The target is a BspA family leucine-rich repeat surface protein from Campylobacter.

Target sequence: MKKYLANTKEELKALVKDQSIYLGDIDTSKITDMSYLFLYSKRKDFSGIETWDVSNVETMEAMFARCYSFNQDISGWDVRNIKNMNSLFSGCYAFNQDISGWNTSSVENMA

Starting nanobody, numbered sequentially along the chain: QVQLVESGGGLVQAGGSLRLSCAASGSLKYILFMGWYRQAPGKERELVAAITSSGSTDYADSVKGRFTISRDNAKNTVYLQMNSLKPEDTAVYYCNFLDVLSPGIFGRDEEYWGKGTPVTVSS

Modelled complex:
Amino acid sequence: MKKYLANTKEELKALVKDQSIYLGDIDTSKITDMSYLFLYSKRKDFSGIETWDVSNVETMEAMFARCYSFNQDISGWDVRNIKNMNSLFSGCYAFNQDISGWNTSSVENMA
Amino acid sequence: QVQLVESGGGLVQAGGSLRLSCAASGSLKYILFMGWYRQAPGKERELVAAITSSGSTDYADSVKGRFTISRDNAKNTVYLQMNSLKPEDTAVYYCNFLDVLSPGIFGRDEEYWGKGTPVTVSS
């Protein structure tokens, strides 16, 4: 059972900044914009983020940009409604997960 | 070669205001992010304010309502208006630009940092 409901991007940003909150306790089902959510984050433990409902998200632009240690398995995310993934993993030097199964048919690339 | 040039720092009394500017020289392709960070003696560098290519802003809790980030895209310049300054705001302030060099979810980018501009708020 999810303990916290994020109704807005601002509420979600506040929840993820609190290092005492387990990411898997956050209900993200109402969120449509996750752009820049973890940009330059020094967070080392992304456990639980794999359980996020991202099915209503329309943009993840730069969501994990410059998260140098990010390597959480998010291959199970339903990304079919996302229109903008530009720079999603830019600077994620540790990232080594197989996301080839993602349905990226809605993505509108910058170039 | 891109260089970031900060200005506007200095010494100010508590309750006062400063306006920081940071201008980029050189050729930038697509500025994804412009940010102001600060580092006080003995502390880690922390985000103060950021503005994205879409115009969305983010602020550290400690500066909300007092600081305003803005940009001039024609000049590749970011500003930080700092009002109601407190001694706790004393730090070296750094600007940061993140430029996208190639598109895509693993798109190549380049981060640029200014040399920093000291701000001292006396009580």

All structures and binding changes here come from computer predictions, and none was measured in the lab.

Q: What happens with proline in place of Val100, in the nanobody's CDR3?

A: The variant is predicted to bind more weakly, so the starting design remains the reference. Valine only grazes the target's Asn86 and Ser87, and proline keeps just the touch on Ser87. Nearby, the binder's Glu111 stops resting against target Arg66. With so little direct contact at stake, the likelier cause is that proline's ring restricts the backbone in a way that suits this loop poorly.

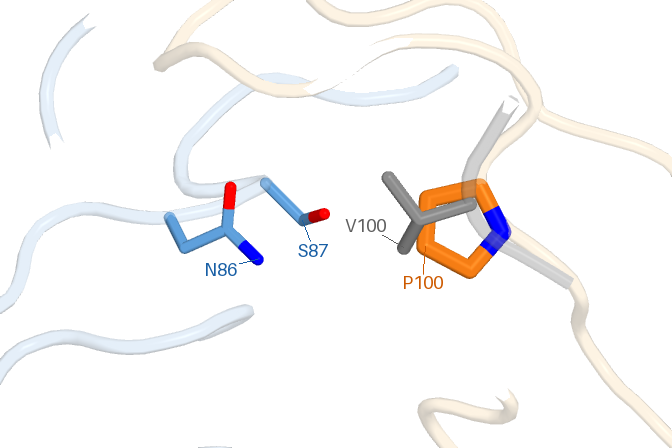
Proline (orange) in place of Val100 (gray), with the target's Asn86 and Ser87 in blue. Only one of the repeated predictions is pictured each time, with dashes for its possible hydrogen bonds; the text counts only contacts that most of the models share.

Q: How does leucine fare in place of Tyr59, in CDR2?

A: Predicted binding is about the same, and the reference stands. Tyrosine makes only a glancing contact with the target's Lys17, while leucine has no consistent contact at all. The aromatic ring seems to contribute little at this edge of the interface.

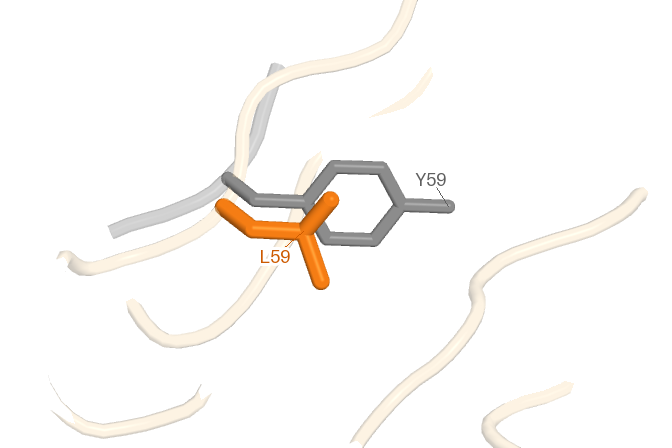
Leucine in place of Tyr59, with no target residue near enough to be drawn.

Q: What about valine in place of Phe33, in CDR1?

A: The predicted stability of the complex hardly moves, and phenylalanine stays. Both side chains lie against the target's Leu39 and Tyr40. Valine is much smaller but still nonpolar, which suggests that this patch can be covered adequately without a ring.

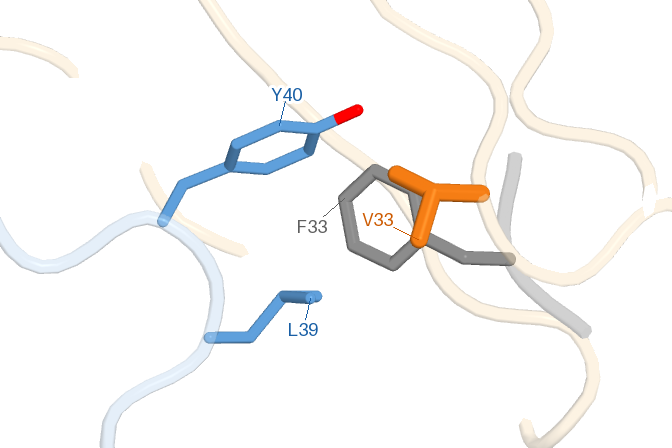
Valine in place of Phe33, beside the target's Leu39 and Tyr40.

Q: What does aspartate do in place of Ser54, in CDR2?

A: This substitution is predicted to stabilize the complex, and the variant becomes the reference. Serine has no lasting contact with the target, whereas aspartate settles against its Tyr36. In CDR3, the binder's Leu98 and Glu111 also come to rest against target Tyr40. The new carboxylate sits near another negative charge, the target's Asp33, so the added packing appears to outweigh any repulsion.

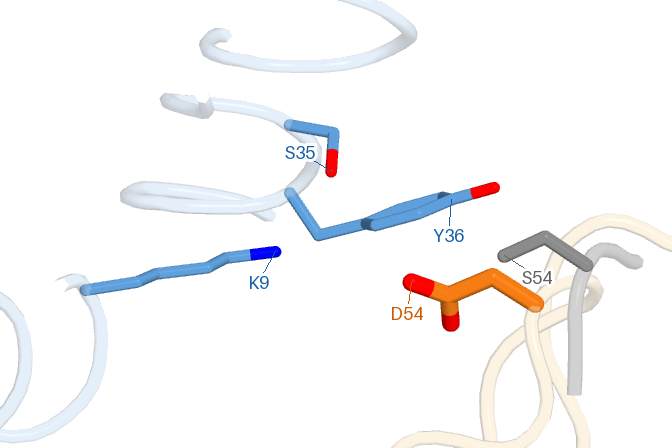
Aspartate in place of Ser54, with the target's Lys9, Ser35 and Tyr36.

Q: What comes of alanine in place of Val100?

A: The design is predicted to bind more tightly and takes over as the reference, carrying both Asp54 and Ala100. Like valine, alanine merely brushes the target's Ser87. The differences lie elsewhere: the binder's Asp54 forms a salt bridge with target Lys9, and its Tyr30 meets target Glu61. Meanwhile, binder Leu32 leaves Glu61, and binder Ser53 loses a hydrogen bond to target Tyr36. A small side chain without proline's backbone constraint may let the nanobody seat itself a little differently.

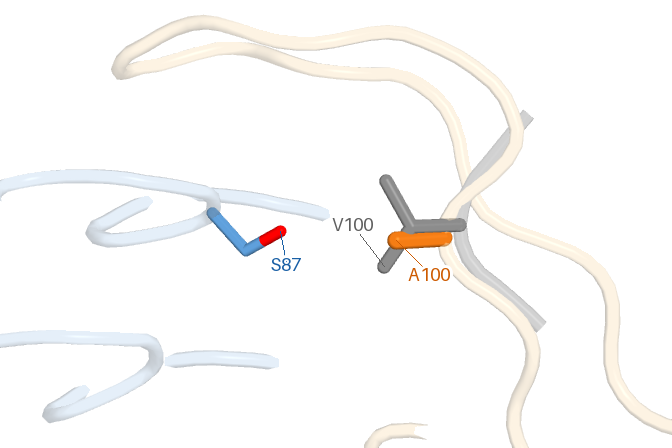
Alanine in place of Val100, next to the target's Ser87.

Q: How does the complex respond to leucine in place of Thr52, in CDR2?

A: Leucine is predicted to destabilize it, so threonine is kept. Either residue sits against the target's Tyr36. The binder's Ser53 regains its hydrogen bond to that tyrosine, but over in CDR3, Pro103 loses its contact with target Ala111. One reading is that the longer side chain fits this spot less well and nudges the rest of the binder.

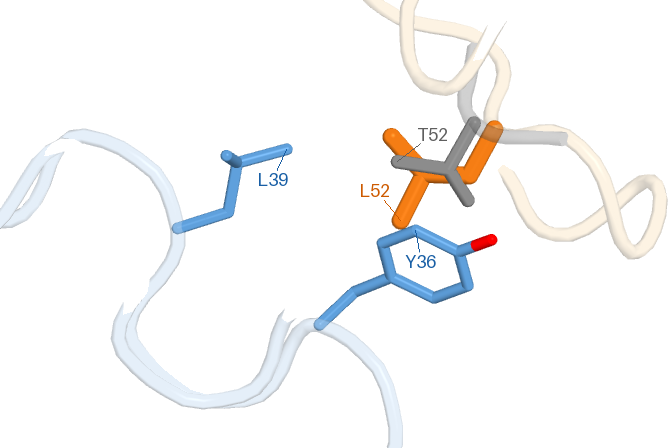
Leucine in place of Thr52, with the target's Tyr36 and Leu39.

Q: And tyrosine in place of the binder's Glu110, in CDR3?

A: The prediction is essentially unchanged, as is the reference. Glutamate only skims the target's Arg66, and tyrosine does likewise. An acid near an arginine can look important, but this one forms no salt bridge. It is the binder's neighboring Asp109 and Glu111 that pair with Arg66.

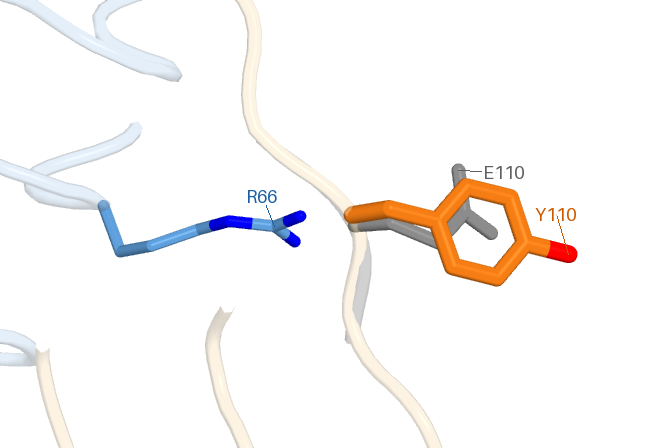
Tyrosine in place of Glu110, near the target's Arg66.

Q: What is the effect of tyrosine in place of the binder's Phe33?

A: The variant is predicted to bind about as tightly as the reference and is not carried forward. Its ring covers the target's Leu39 and Tyr40 just as phenylalanine does. The added hydroxyl finds no hydrogen-bonding partner on the target, so it appears to be tolerated without adding anything.

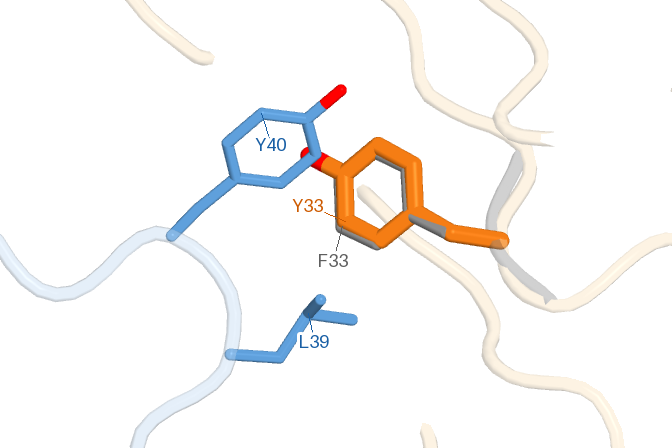
Tyrosine in place of Phe33, against the target's Leu39 and Tyr40.

Q: What follows from alanine in place of Pro103, in CDR3?

A: Predicted binding holds level, and proline stays. Proline leans on the target's Ala111, whereas alanine makes only faint contact with that residue, Asn86 and Asn109. The binder's Glu111 also picks up packing against target Arg66. These changes may offset each other, or the proline contact may simply count for little.

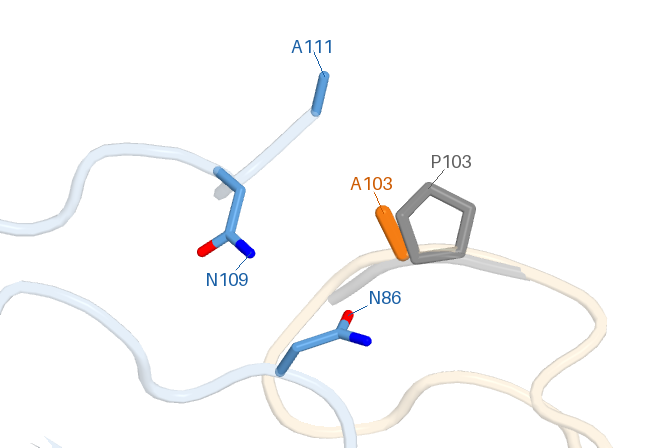
Alanine in place of Pro103, with the target's Asn86, Asn109 and Ala111.

Q: How does tryptophan do in place of Thr52?

A: It is predicted to bind much more weakly, and the reference keeps threonine. The large ring touches the target's Leu39 as well as Tyr36, but the salt bridge between binder Asp58 and target Lys17 disappears. With leucine unfavorable and tryptophan more so, the cost tracks side-chain size. Extra bulk here probably displaces CDR2, even as it reaches more of the target.

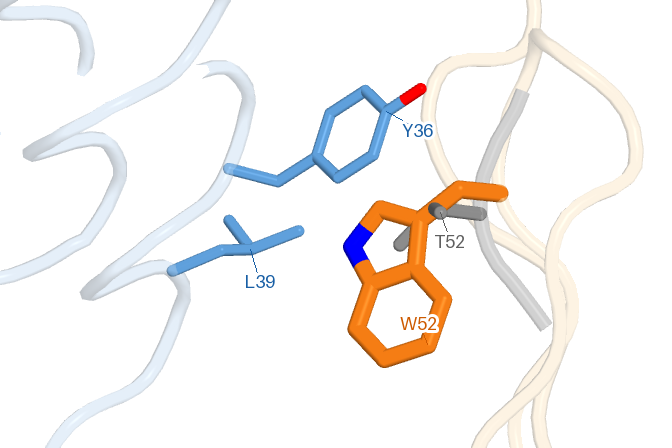
Tryptophan in place of Thr52, beside the target's Tyr36 and Leu39.

Q: What happens with serine back in place of Asp54, now that Ala100 is present?

A: The reversal is predicted to destabilize the complex sharply, so aspartate remains. Serine gives up the salt bridge to the target's Lys9 and the packing with Tyr36, and binder Asp58 loses target Lys17 too. The binder's Leu32 gains a backbone hydrogen bond to Tyr36 and a contact with target Glu61, to which binder Ser53 now hydrogen bonds. Neither these gains nor relief from the like charge of target Asp33 seems to compensate, suggesting that Asp54 helps anchor CDR2.

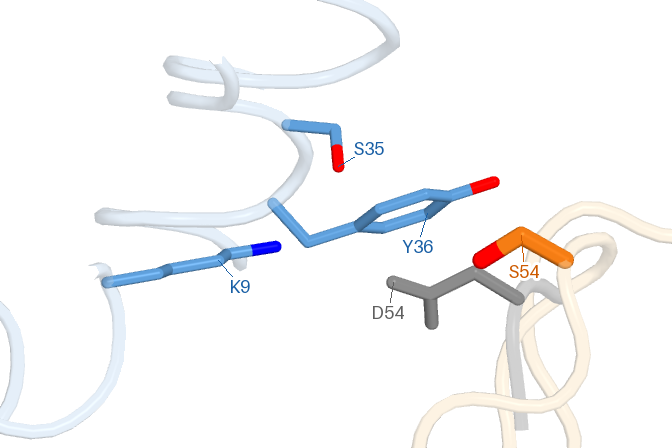
Serine in place of Asp54, with the target's Lys9, Ser35 and Tyr36.

Q: What about arginine in place of Gly107, in CDR3?

A: Predicted binding is far weaker, and glycine is retained. The backbone hydrogen bond to the target's Ser90 survives, and binder Ser53 even gains one to target Tyr36, so the contacts do not explain the drop. Glycine can adopt backbone angles that are costly for other residues, and the loop may need that freedom. A positive charge could also be unwelcome in a stretch that binds target Arg66.

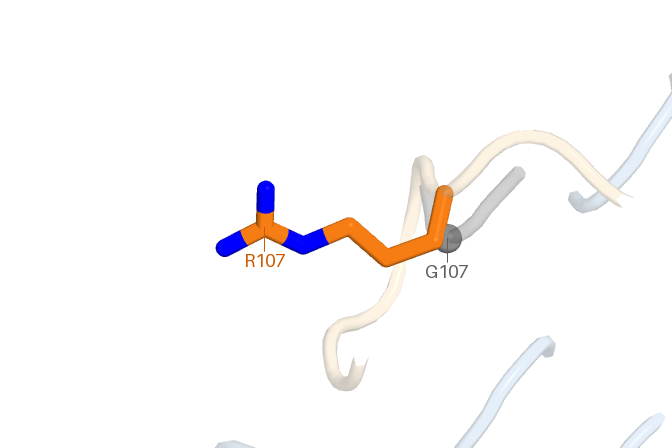
Arginine in place of Gly107, with no target residue within drawing range.

Q: Where does tryptophan in place of the binder's Phe33 lead?

A: The complex is predicted to be about as stable as before, leaving the reference as it is. Tryptophan lies against the same target residues, Leu39 and Tyr40, and the binder's Asn96 adds a hydrogen bond to Tyr40. Valine, phenylalanine, tyrosine and tryptophan all fare alike, so this position appears to accept nonpolar or aromatic side chains of very different sizes.

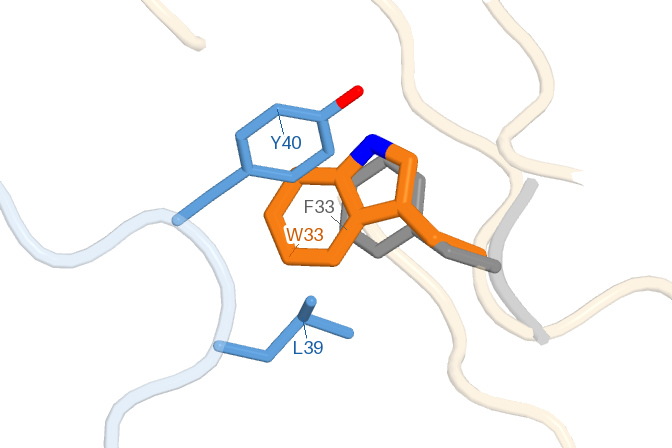
Tryptophan in place of Phe33, next to the target's Leu39 and Tyr40.

Q: What does tyrosine do in place of Asp54?

A: This variant is predicted to bind much more weakly and is set aside. Tyrosine abandons the target's Lys9 and Tyr36, instead resting against Glu61 and hydrogen bonding to it and to Asn84. The binder's Leu32 again gains a backbone hydrogen bond to Tyr36 and a contact with Glu61. As with serine, new hydrogen bonds apparently cannot replace what a short, charged side chain provides here.

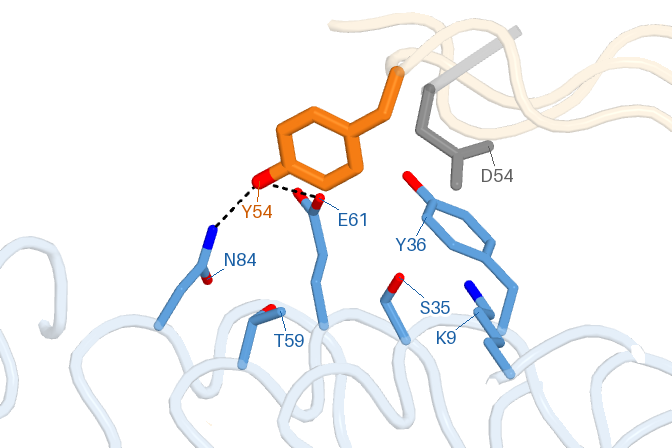
Tyrosine in place of Asp54, among the target's Lys9, Ser35, Tyr36, Thr59, Glu61 and Asn84.

Q: How does serine fare in place of Gly104, in CDR3?

A: Predicted binding shows no real change, and glycine stays. Glycine's backbone hydrogen bonds to the target's Asn86 and to the backbone of Ser87. Serine keeps the Ser87 bond and drops the other. The main-chain pairing may be what matters here, and it evidently leaves room for a small side chain.

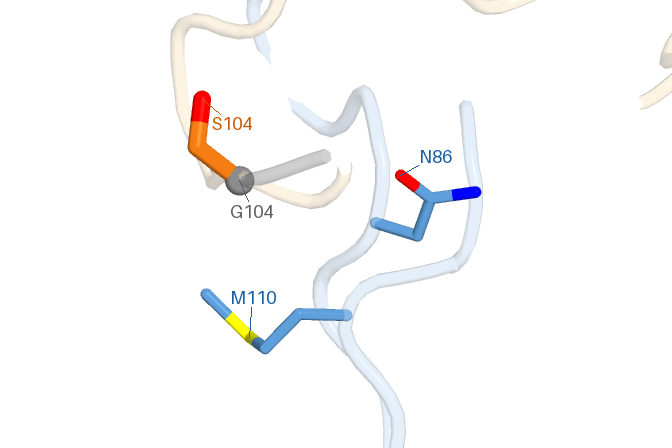
Serine in place of Gly104, with the target's Asn86 and Met110.

Q: What comes of glycine in place of Ser53, in CDR2?

A: Glycine is predicted to stabilize the complex, and it joins Asp54 and Ala100 in the new reference. Serine has only a light touch on the target's Tyr36 at this stage, and so does glycine. The one contact gained is some way off, where binder Glu111 settles against target Arg66. A more flexible backbone might help neighboring Asp54 sit comfortably, though the contacts do not establish that.

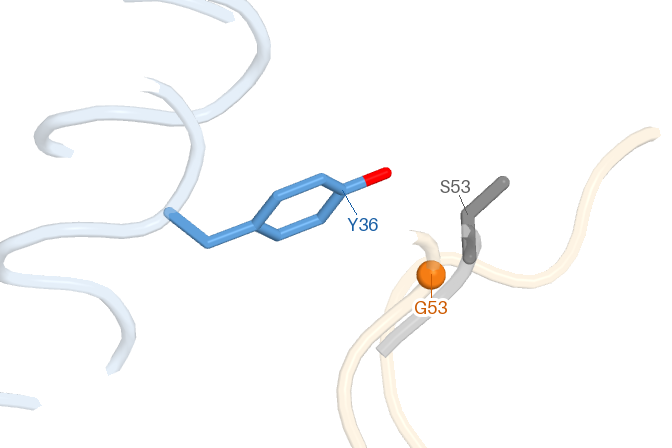
Glycine in place of Ser53, near the target's Tyr36.

Q: What is the effect of proline in place of Ile105, in CDR3?

A: The variant is predicted to bind about as well as the reference, which keeps isoleucine. Isoleucine nestles among the target's Met85, Leu88, Phe89 and Met110, while proline retains only Met110 of these packing partners. The modelled backbone hydrogen bonds with Leu88 and Phe89 persist, however. Main-chain pairing may matter more than the side chain here, or proline's rigidity may make up for the lost packing.

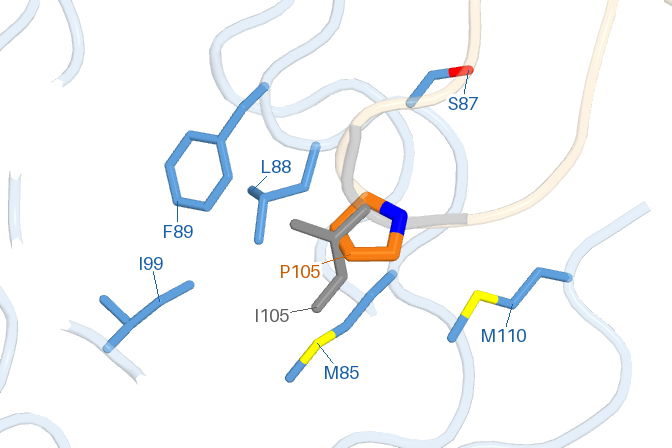
Proline in place of Ile105, with the target's Met85, Ser87, Leu88, Phe89, Ile99 and Met110.

Q: With Gly53 next door, what happens with serine in place of Asp54?

A: The substitution is predicted to destabilize the complex, and aspartate is kept. This time serine holds on to the target's Tyr36, but the salt bridge to Lys9 is gone. The penalty is milder than it was beside Ser53, perhaps because the tyrosine contact survives. That it remains at all points to the value of the charge pair.

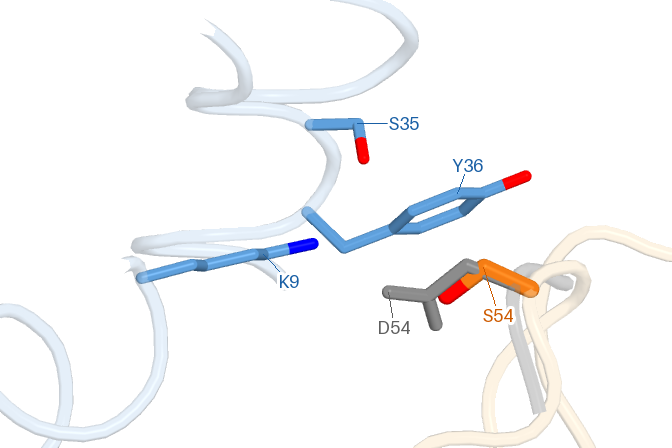
Serine in place of Asp54, shown with the target's Lys9, Ser35 and Tyr36.

The best design overall has glycine in place of Ser53, aspartate in place of Ser54 and alanine in place of Val100. It is predicted to bind far more tightly than the starting nanobody, and its interface is modelled with confidence.

Final sequence: QVQLVESGGGLVQAGGSLRLSCAASGSLKYILFMGWYRQAPGKERELVAAITGDGSTDYADSVKGRFTISRDNAKNTVYLQMNSLKPEDTAVYYCNFLDALSPGIFGRDEEYWGKGTPVTVSS

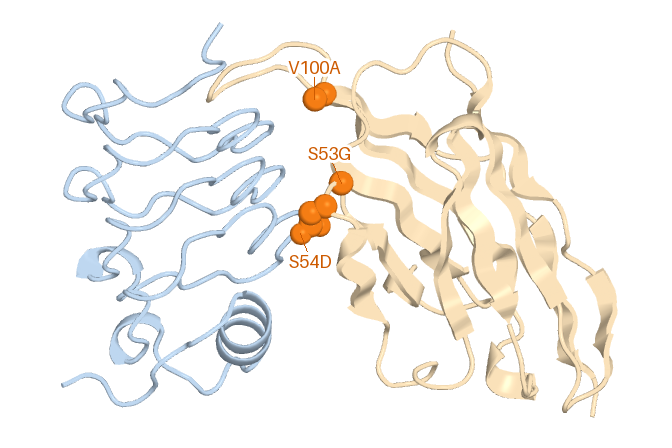
The final complex, with the target in pale blue, the binder in pale orange and the side chains that differ from the start as orange spheres.

For this target, the predictions favor a CDR2 that is compact and acidic. The binder's Asp54 pairs with target Lys9 and rests against Tyr36, Asp58 pairs with Lys17, and Ser56 hydrogen bonds to Lys13. Of these, only position 54 was varied, and aspartate is preferred over both serine and tyrosine. Beside it, the binder does best with glycine at 53 and a small threonine at 52, against the target's Tyr36 and Leu39. In CDR1, binder Tyr30 hydrogen bonds to target Glu61 and binder Leu32 lies against Tyr36, while position 33 covers target Leu39 and Tyr40 with any of the nonpolar or aromatic residues tried.

CDR3 holds on largely through its backbone, with binder positions 104, 105 and 107 hydrogen bonding along the target's Asn86 to Ser90. The binder's Phe106 lies against target Phe89, Phe95 and Ile99, its Leu98 against Tyr40 and Arg66, and its Asp109 and Glu111 pair with Arg66, though none of these was tested by substitution. Within this loop, the predictions favor alanine at 100 and glycine at 107, and allow some latitude at 103, 104, 105 and 110. They argue against bulk at binder position 52, losing the acid at 54, proline at 100 and arginine at 107.